Biochemist: A phenylalanine juts from one helix of our target, the aliphatic sulfonates import ATP-binding protein SsuB, and a 67-residue minibinder is modelled against it.

The target sequence is MKLTMSRVGHAFLGRTVFENFDLSIDGGEIVGLLGPSGCGKTTLLQIAAGIVEPAKGRVVRTYRRHAVVFQEPRLLPWLTLLDNIAYGLAADGVRLSERRKRAGECSLGVGLRETDFGKYPSELSGGMRQRAGVARALAVSPDMMFLDEPFSAVDVGLRRLLQDQIMAAARQQGFGALFVTHDLAEALRICDRLLVLSARDGSVLTHKTIEGRPGERTDLEIFNCLTQWAQDRDFAELFSAEERST

The starting binder is PSEADIAELVFQFLKSVPDRATFLARKTLKILGGYFGPATLRELIRRLRAEGKFQIAEEFQKYLDSL

In silico complex, binder last:
């Protein structure tokens, strides 16, 4: 186990966001968290990552190094693209030239170009910033990743590249991941398991195990998964009611 | 599986769901839409309309128009 959450509950300004949440994530496992906007997905991810303390329950973390990819990438505006991606390596005592070399390799792996390395965050598109956030997370070689809608601003072709990089890294390095998304097709491609959250109170409506392994499923296999789950009343009604984000 | 085989699977699935379930049409196109040429998409639209799936067919028409 890399992460275990037991009976986790949280409130914000006296208002219950969710309660009695349970989750376990193993190494090499990508767990998806699906639900409509405002159901507490981001708060849950932040509690899992240790950014927010839960109001109730317990979180046990046995991973040594984690990385967080936010929906709005939190790049340091005074650093270039390359130096943002290299940022976490400084804490490990890695020399500047080596940090930049590793960061360059990670940047190219997510479809960024050498001509972009000297740009500052204000000079990057939203999709470029999201790719930079993923590259920065991968650069520190984590054994647990927390991803909050990391592809929402990335175009379709590059989105697949990023998904492949994350799936390959998870398989090769054995890291666990918690992946927050509203995109079912994306989740069916990248995740081992899905937790579907209620629009009403953030409770778990259903837990689905996706057949096959991430990155090894054909598009037809993913479609077959969709057809089977479309017959589940809770699943179909949830997504038909909450197609749009706020 | 051939383009025609995939198109038949898509048609049988979308025939089986309520017409108002347009999100299933959109998710289907997101997963499989790239396998279809314009002629196949036009035939799917025709067949879906013949089954009374007008909202679902409209999603396929929007996709076709975006190509």
């Amino acid at each position: 186990m890399k992460l275990t959450m037991s009976r986790v509950g949280h409130a914000f300004l006296g208002r219950t966001v969710f309660e009695n949440f349970d989750l376990s994530i193993d190494g090499g496992e990508i767990v998806g968290l699906l639900g409509p906007s405002g159901c507490g997905k981001t708060t849950l991810l932040q509690i899992a990552a240790g950014i927010v303390e839960p109001a109730k329950g317990r979180v046990v973390r046995t991973y040594r190094r984690h990385a967080v990819v936010f929906q709005e990438p939190r790049l340091l505006p005074w650093l270039t693209l390359l130096d943002n991606i290299a940022y976490g390596l400084a804490a490990d005592g890695v020399r500047l030239s080596e940090r930049r070399k590793r960061a360059g390799e990670c940047s190219l792996g997510v479809g960024l170009r050498e001509t972009d390395f000297g740009k500052y965050p204000s000079e990057l598109s939203g999709g470029m910033r999201q790719r930079a956030g993923v590259a920065r997370a991968l650069a520190v070689s984590p054994d647990m990743m927390f991803l909050d809608e990391p592809f929402s601003a990335v175009d379709v072709g590059l989105r697949r590249l990023l998904q492949d990089q994350i799936m390959a890294a998870a398989r090769q390095q054995g890291f666990g991941a918690l992946f927050v998304t509203h995109d079912l097709a994306e989740a069916l491609r990248i995740c081992d398991r899905l937790l579907v959250l209620s629009a009403r109170d953030g409770s778990v409506l259903t837990h689905k195990t996706i057949e096959g392994r991430p990155g090894e499923r054909t598009d037809l296999e993913i479609f077959n998964c969709l057809t089977q789950w479309a017959q589940d009343r809770d699943f179909a009604e949830l997504f038909s009611a909450e197609e749009r984000s706020t | 599986p051939s383009e025609a085989d995939i198109a038949e699977l898509v048609f049988q699935f979308l025939k089986s769901v309520p017409d108002r379930a347009t999100f299933l049409a959109r998710k289907t196109l997101k997963i499989l839409g790239g396998y279809f040429g314009p002629a196949t998409l036009r035939e799917l639209i025709r067949r879906l309309r013949a089954e009374g799936k007008f909202q679902i067919a409209e999603e396929f028409q929007k996709y076709l128009d975006s190509l």

Structural biologist: That residue is the target's F223, and both the first and second binder helices lie against it. All structures and effects on binding here are a prediction model's presumably reasonable guesses, not measurements. Each mutant is compared with the parent, the best design so far.

Biochemist: The binder's T28, in its second helix, rests on F223. What does T28V do?

Structural biologist: It ranks lower, so we keep the threonine. Valine is about the same size and still touches F223. The missing hydroxyl may matter, but the contacts don't show how.

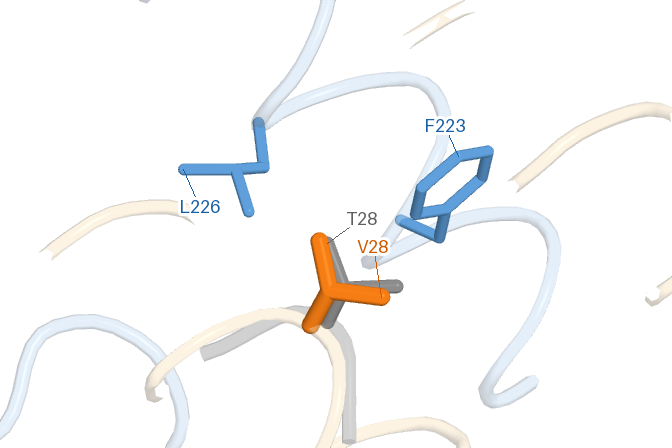
T28V beside target F223 and L226, with the old side chain gray, the new one orange and target residues blue. These views use one predicted model apiece and draw its polar contacts as dashes; the text counts only contacts that most of the models share.

Biochemist: Further along that helix, Y35 lies against the target's D219 and hydrogen-bonds to it. What about Y35H?

Structural biologist: That swap is predicted to improve binding and becomes part of the parent. Histidine keeps both interactions, and the binder's I31 now reaches target L226. Perhaps the smaller ring lets the helix settle more snugly.

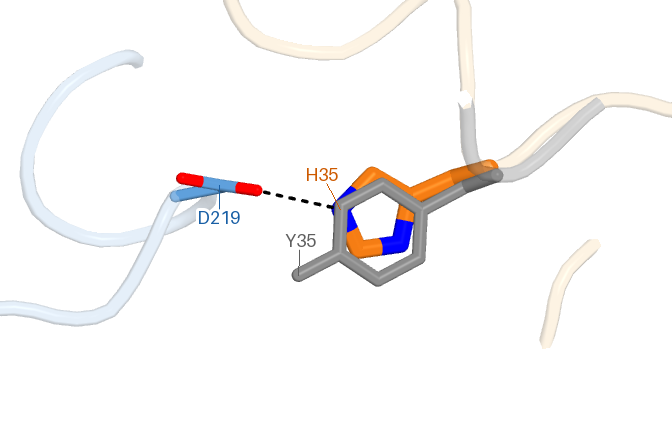
Y35H next to target D219.

Biochemist: So I31 sits among the target's A185, D219, I222, F223 and L226. How does I31T fare?

Structural biologist: By the model, it is far less likely to bind, and the binder cannot be placed with any confidence. Threonine is branched like isoleucine but shorter and polar, probably a poor filling for this largely hydrophobic pocket.

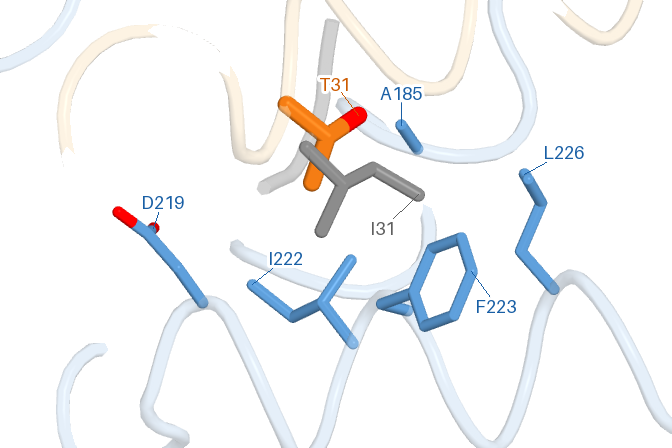
I31T amid target A185, D219, I222, F223 and L226.

Biochemist: At the binder's N-terminus, P1 leans on target L220. And P1A?

Structural biologist: The prediction is neutral, and proline stays. Alanine only grazes L220, while binder F23 picks up target E243. That terminal contact seems to count for little.

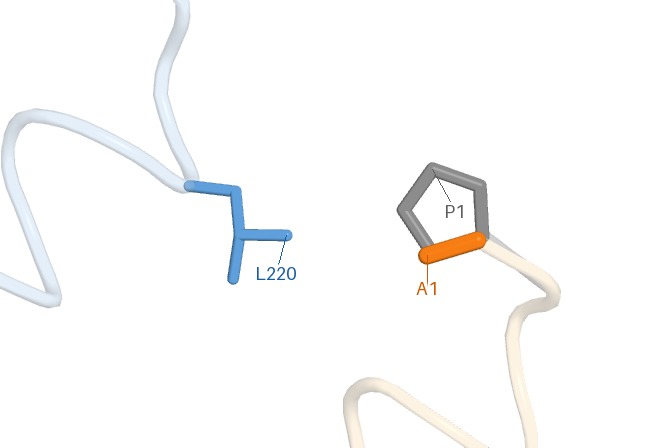
P1A near target L220.

Biochemist: I31L/L32M changes the pocket residue together with its neighbour, which touches target D219 and F223. What happens?

Structural biologist: The pair is predicted to impair binding severely. L31 loses target A185 and L226, while M32 adds L220. Elsewhere, binder L24 leaves A230, and binder F23 and K27 gain contact with E243 and E242, respectively. Leucine's different branching may fit the pocket badly, though either swap could be responsible.

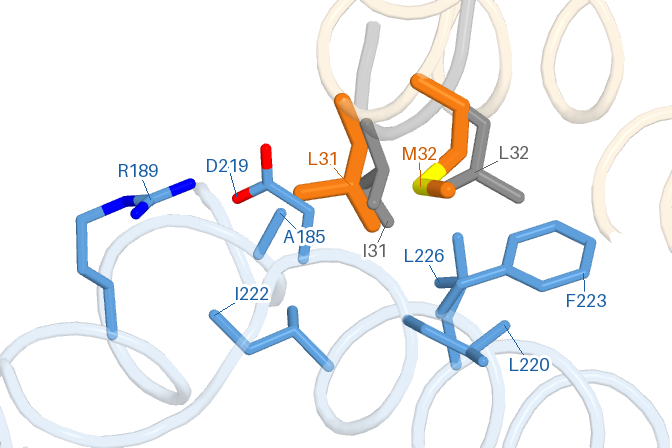
I31L/L32M with target A185, D219, L220, I222, F223 and L226.

Biochemist: Back to H35, with its ring against D219 and its hydrogen bond. What does the model make of H35N?

Structural biologist: It ranks below the parent. Asparagine keeps the hydrogen bond but loses the packing, although binder K27 gains target L226. Tyrosine and histidine both lay a ring against D219, so I suspect the bond alone gives only part of the benefit.

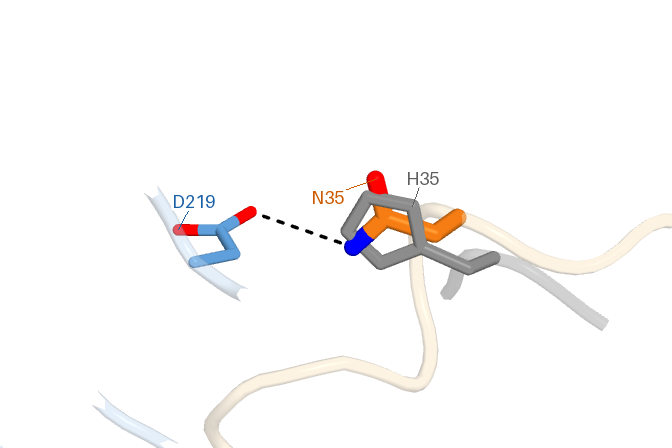
H35N beside target D219.

Biochemist: In the same helix, F23 contacts target F239, and K27 forms a salt bridge with target E242. What comes of F23G/K27Q?

Structural biologist: This mutant ranks higher, and both swaps are carried forward. G23 just brushes F239 and E242. Q27 gives up the salt bridge, lies against L184 and hydrogen-bonds to the backbone of A185. Binder K30 also packs against target D183, while P1 loosens from L220. The helix may sit better against this stretch of the target, but I can't credit either swap alone.

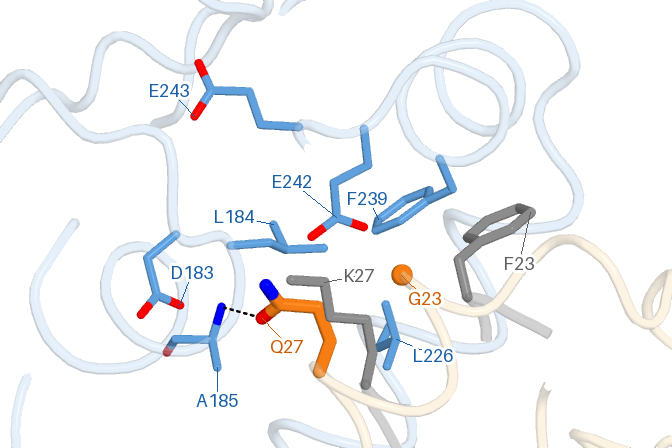
F23G/K27Q near target D183, L184, A185, F239 and E242.

Biochemist: In this parent, I31 still occupies its pocket between A185 and F223. Suppose we make I31Y?

Structural biologist: Predicted binding is greatly diminished, and the model finds no dependable arrangement of the complex. Tyrosine's long, rigid side chain is probably too bulky for the space.

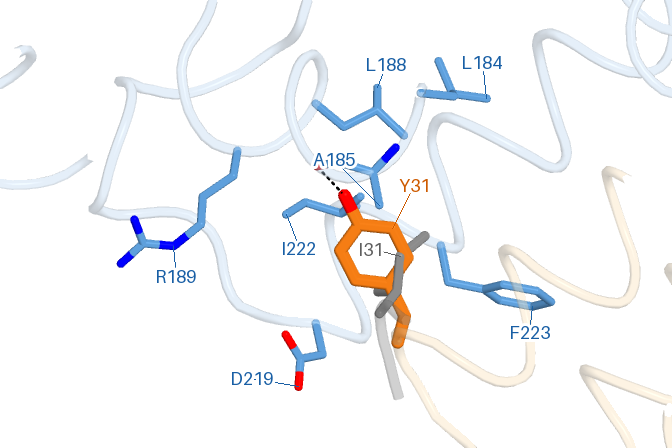
I31Y among target L184, A185, D219, I222 and F223.

Biochemist: And I31Q, in the same pocket?

Structural biologist: It ranks far lower, again without a trustworthy placement. Glutamine is flexible, but burying its amide among nonpolar groups is likely costly. Taken together, these mutants suggest that the pocket selects for both shape and hydrophobicity.

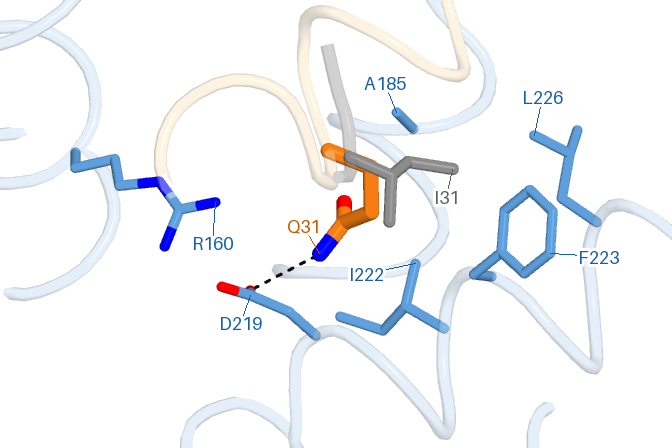
I31Q with target A185, D219, I222, F223 and L226.

Biochemist: Binder R26 only skims target E242 and E243, while Q27 has its contacts with L184 and the A185 backbone. What about R26Y/Q27N?

Structural biologist: It ranks about level, so the parent stands. Y26 finds no lasting partner, and N27 preserves both of glutamine's interactions. Binder R20 and T22 gain backbone hydrogen bonds to target A241 and F239, respectively, while K30 loses its packing on D183. These shifts may be minor or may cancel out.

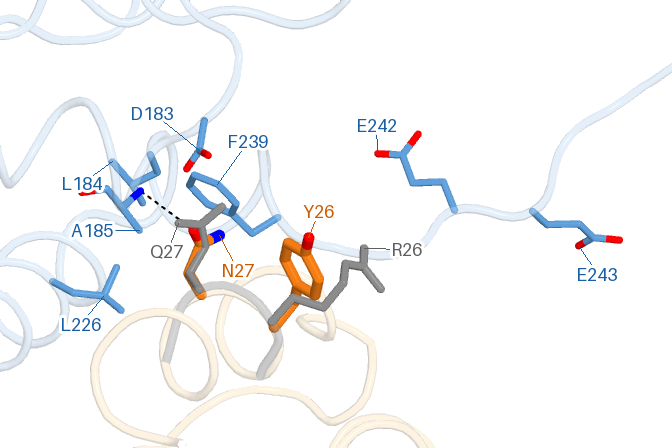
R26Y/Q27N near target L184, A185, E242 and E243.

Biochemist: Q27S shortens the side chain that reaches L184 and A185. Where does it land?

Structural biologist: It is predicted to be neutral and isn't kept. Serine hardly reaches L184, A185 or L226, and the hydrogen bond is gone. Apparently that bond is dispensable, which cautions against using it to explain the gain from F23G/K27Q.

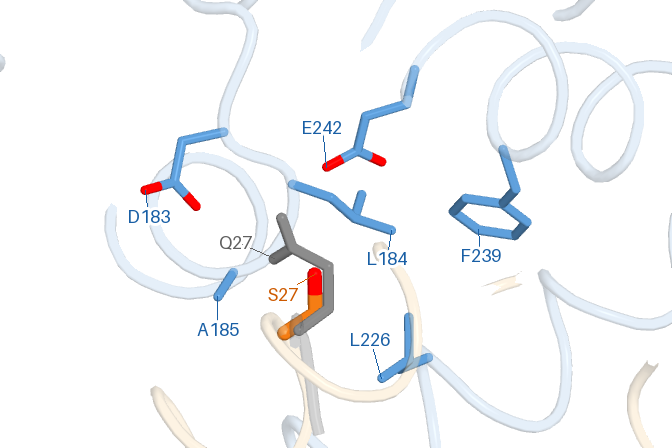
Q27S beside target L184, A185 and L226.

Biochemist: In the binder's first helix, F13 spans target F223, L226, T227 and A230. How about F13I?

Structural biologist: The model rates it strongly deleterious. Isoleucine holds F223 and T227 but loses L226 and A230. Binder L9 gains F223, and L24 and Q27 gain L226, while L24 slips off F239 and K30 stops packing on D183. The broad aromatic ring probably covers this face of the target helix in a way isoleucine cannot.

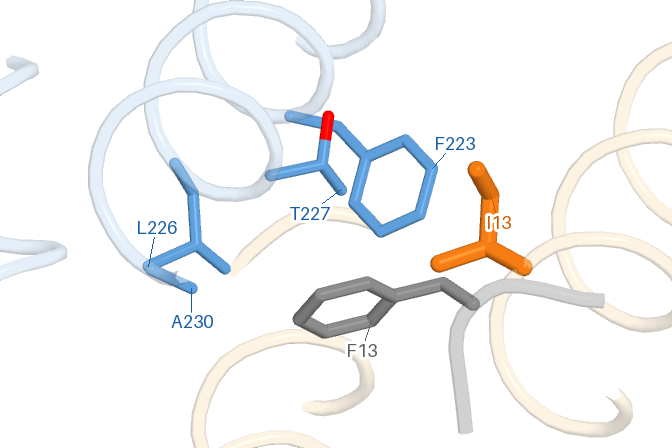
F13I against target F223, L226, T227 and A230.

Biochemist: Take R26 again, in glancing contact with E242 and E243. What does R26K do?

Structural biologist: Its rank is essentially unchanged, and arginine remains. Lysine makes no persistent target contact, and the backbone bonds from binder R20 and T22 reappear. Since the mutant carrying tyrosine here also ties, this side chain seems to contribute little.

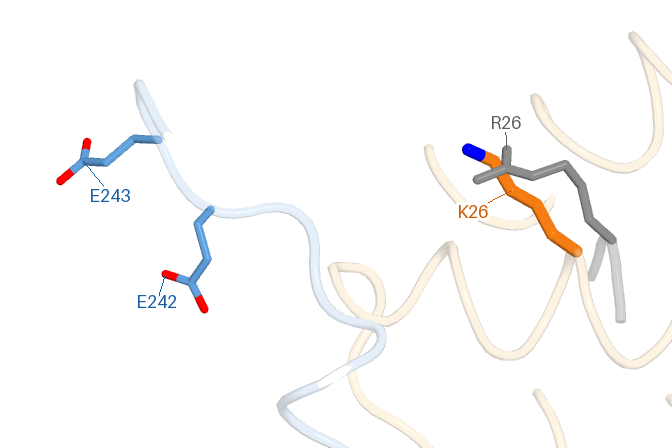
R26K near target E242 and E243.

Biochemist: L9, in the first binder helix, lightly touches target L220 and F223. And L9G?

Structural biologist: It is about as likely to bind as the parent, by the model, so leucine stays. Glycine retains only a faint contact with F223. It usually destabilizes helices, but this marginal position appears to tolerate it.

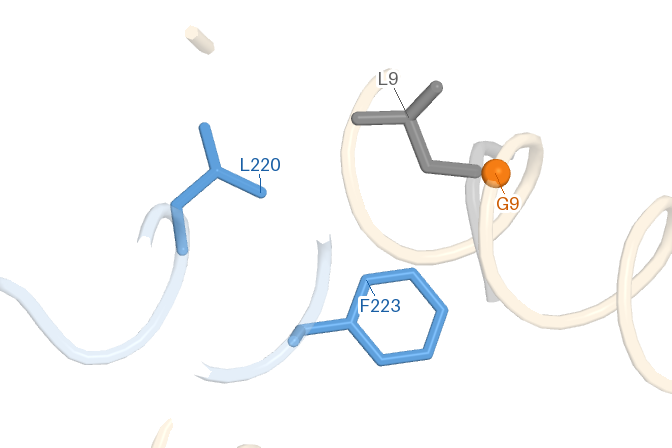
L9G beside target L220 and F223.

Biochemist: P1 now scarcely meets L220, and L24 in the second helix rests on target A230 and F239. What about P1L/L24F?

Structural biologist: The pair is predicted to be neutral and is not adopted. L1 settles against L220, and F24 adds target L226 and A236 to the existing contacts. Extra hydrophobic contact need not bring a predicted gain, though one swap could be masking the other.

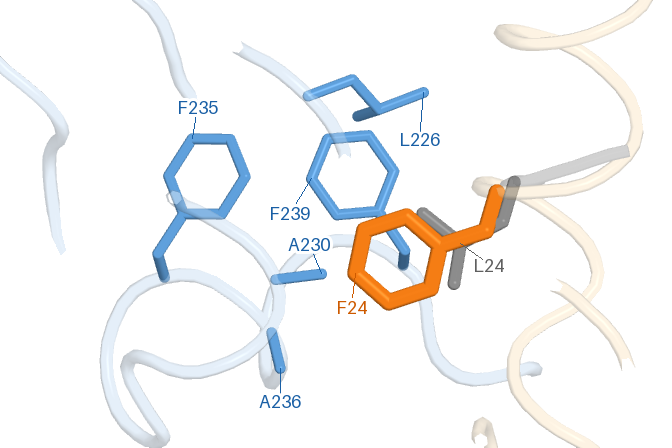
L24F with target L226, A230, A236 and F239.

Biochemist: Binder G23 sits at the fringe of F239 and E242. What happens with G23Y?

Structural biologist: It is predicted to boost binding and becomes the new parent. Tyrosine nestles against target L184, L238, F239 and E242 and hydrogen-bonds to the backbone of H182 and L184. Binder Q27 shifts from L184 to L226. The ring probably fills space that glycine leaves empty, with a hydroxyl anchor that the original phenylalanine lacks, although no mutant compares those two rings directly.

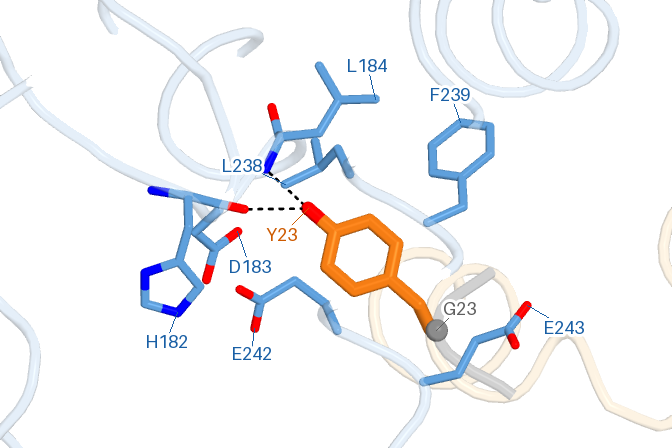
G23Y among target H182, L184, L238, F239 and E242.

Biochemist: Which design comes out best overall?

Structural biologist: That one, which is F23Y/K27Q/Y35H relative to the start. It ranks far higher than the starting binder, and its interface is predicted with confidence.

Its sequence is PSEADIAELVFQFLKSVPDRATYLARQTLKILGGHFGPATLRELIRRLRAEGKFQIAEEFQKYLDSL

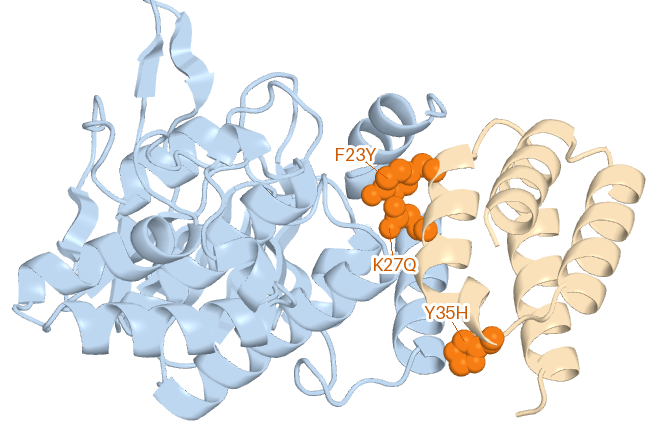
The final complex, with the target pale blue, the binder pale orange and the side chains that differ from the start as orange spheres.

Biochemist: So what does this target want from a binder?

Structural biologist: The predictions favor a hydrophobic core around target F223, led by binder I31 in the pocket and the aromatic F13 along the helix. Binder V10, T28 and L32 surround F223, with threonine preferred to valine at 28, and L24 covers target A230 and F239.

On the flanks, they favor rings that both pack and hydrogen-bond: binder H35 at target D219, and Y23 reaching the backbone of H182 and L184. Binder K30 forms a salt bridge with target D183, though no mutant tests it. Binder positions 1, 9 and 26 look tolerant, and 27 accepts glutamine, asparagine or serine.

The model argues against polar or oversized residues at 31, the I31L/L32M pair, isoleucine in place of the ring at 13, and asparagine in place of the ring at 35.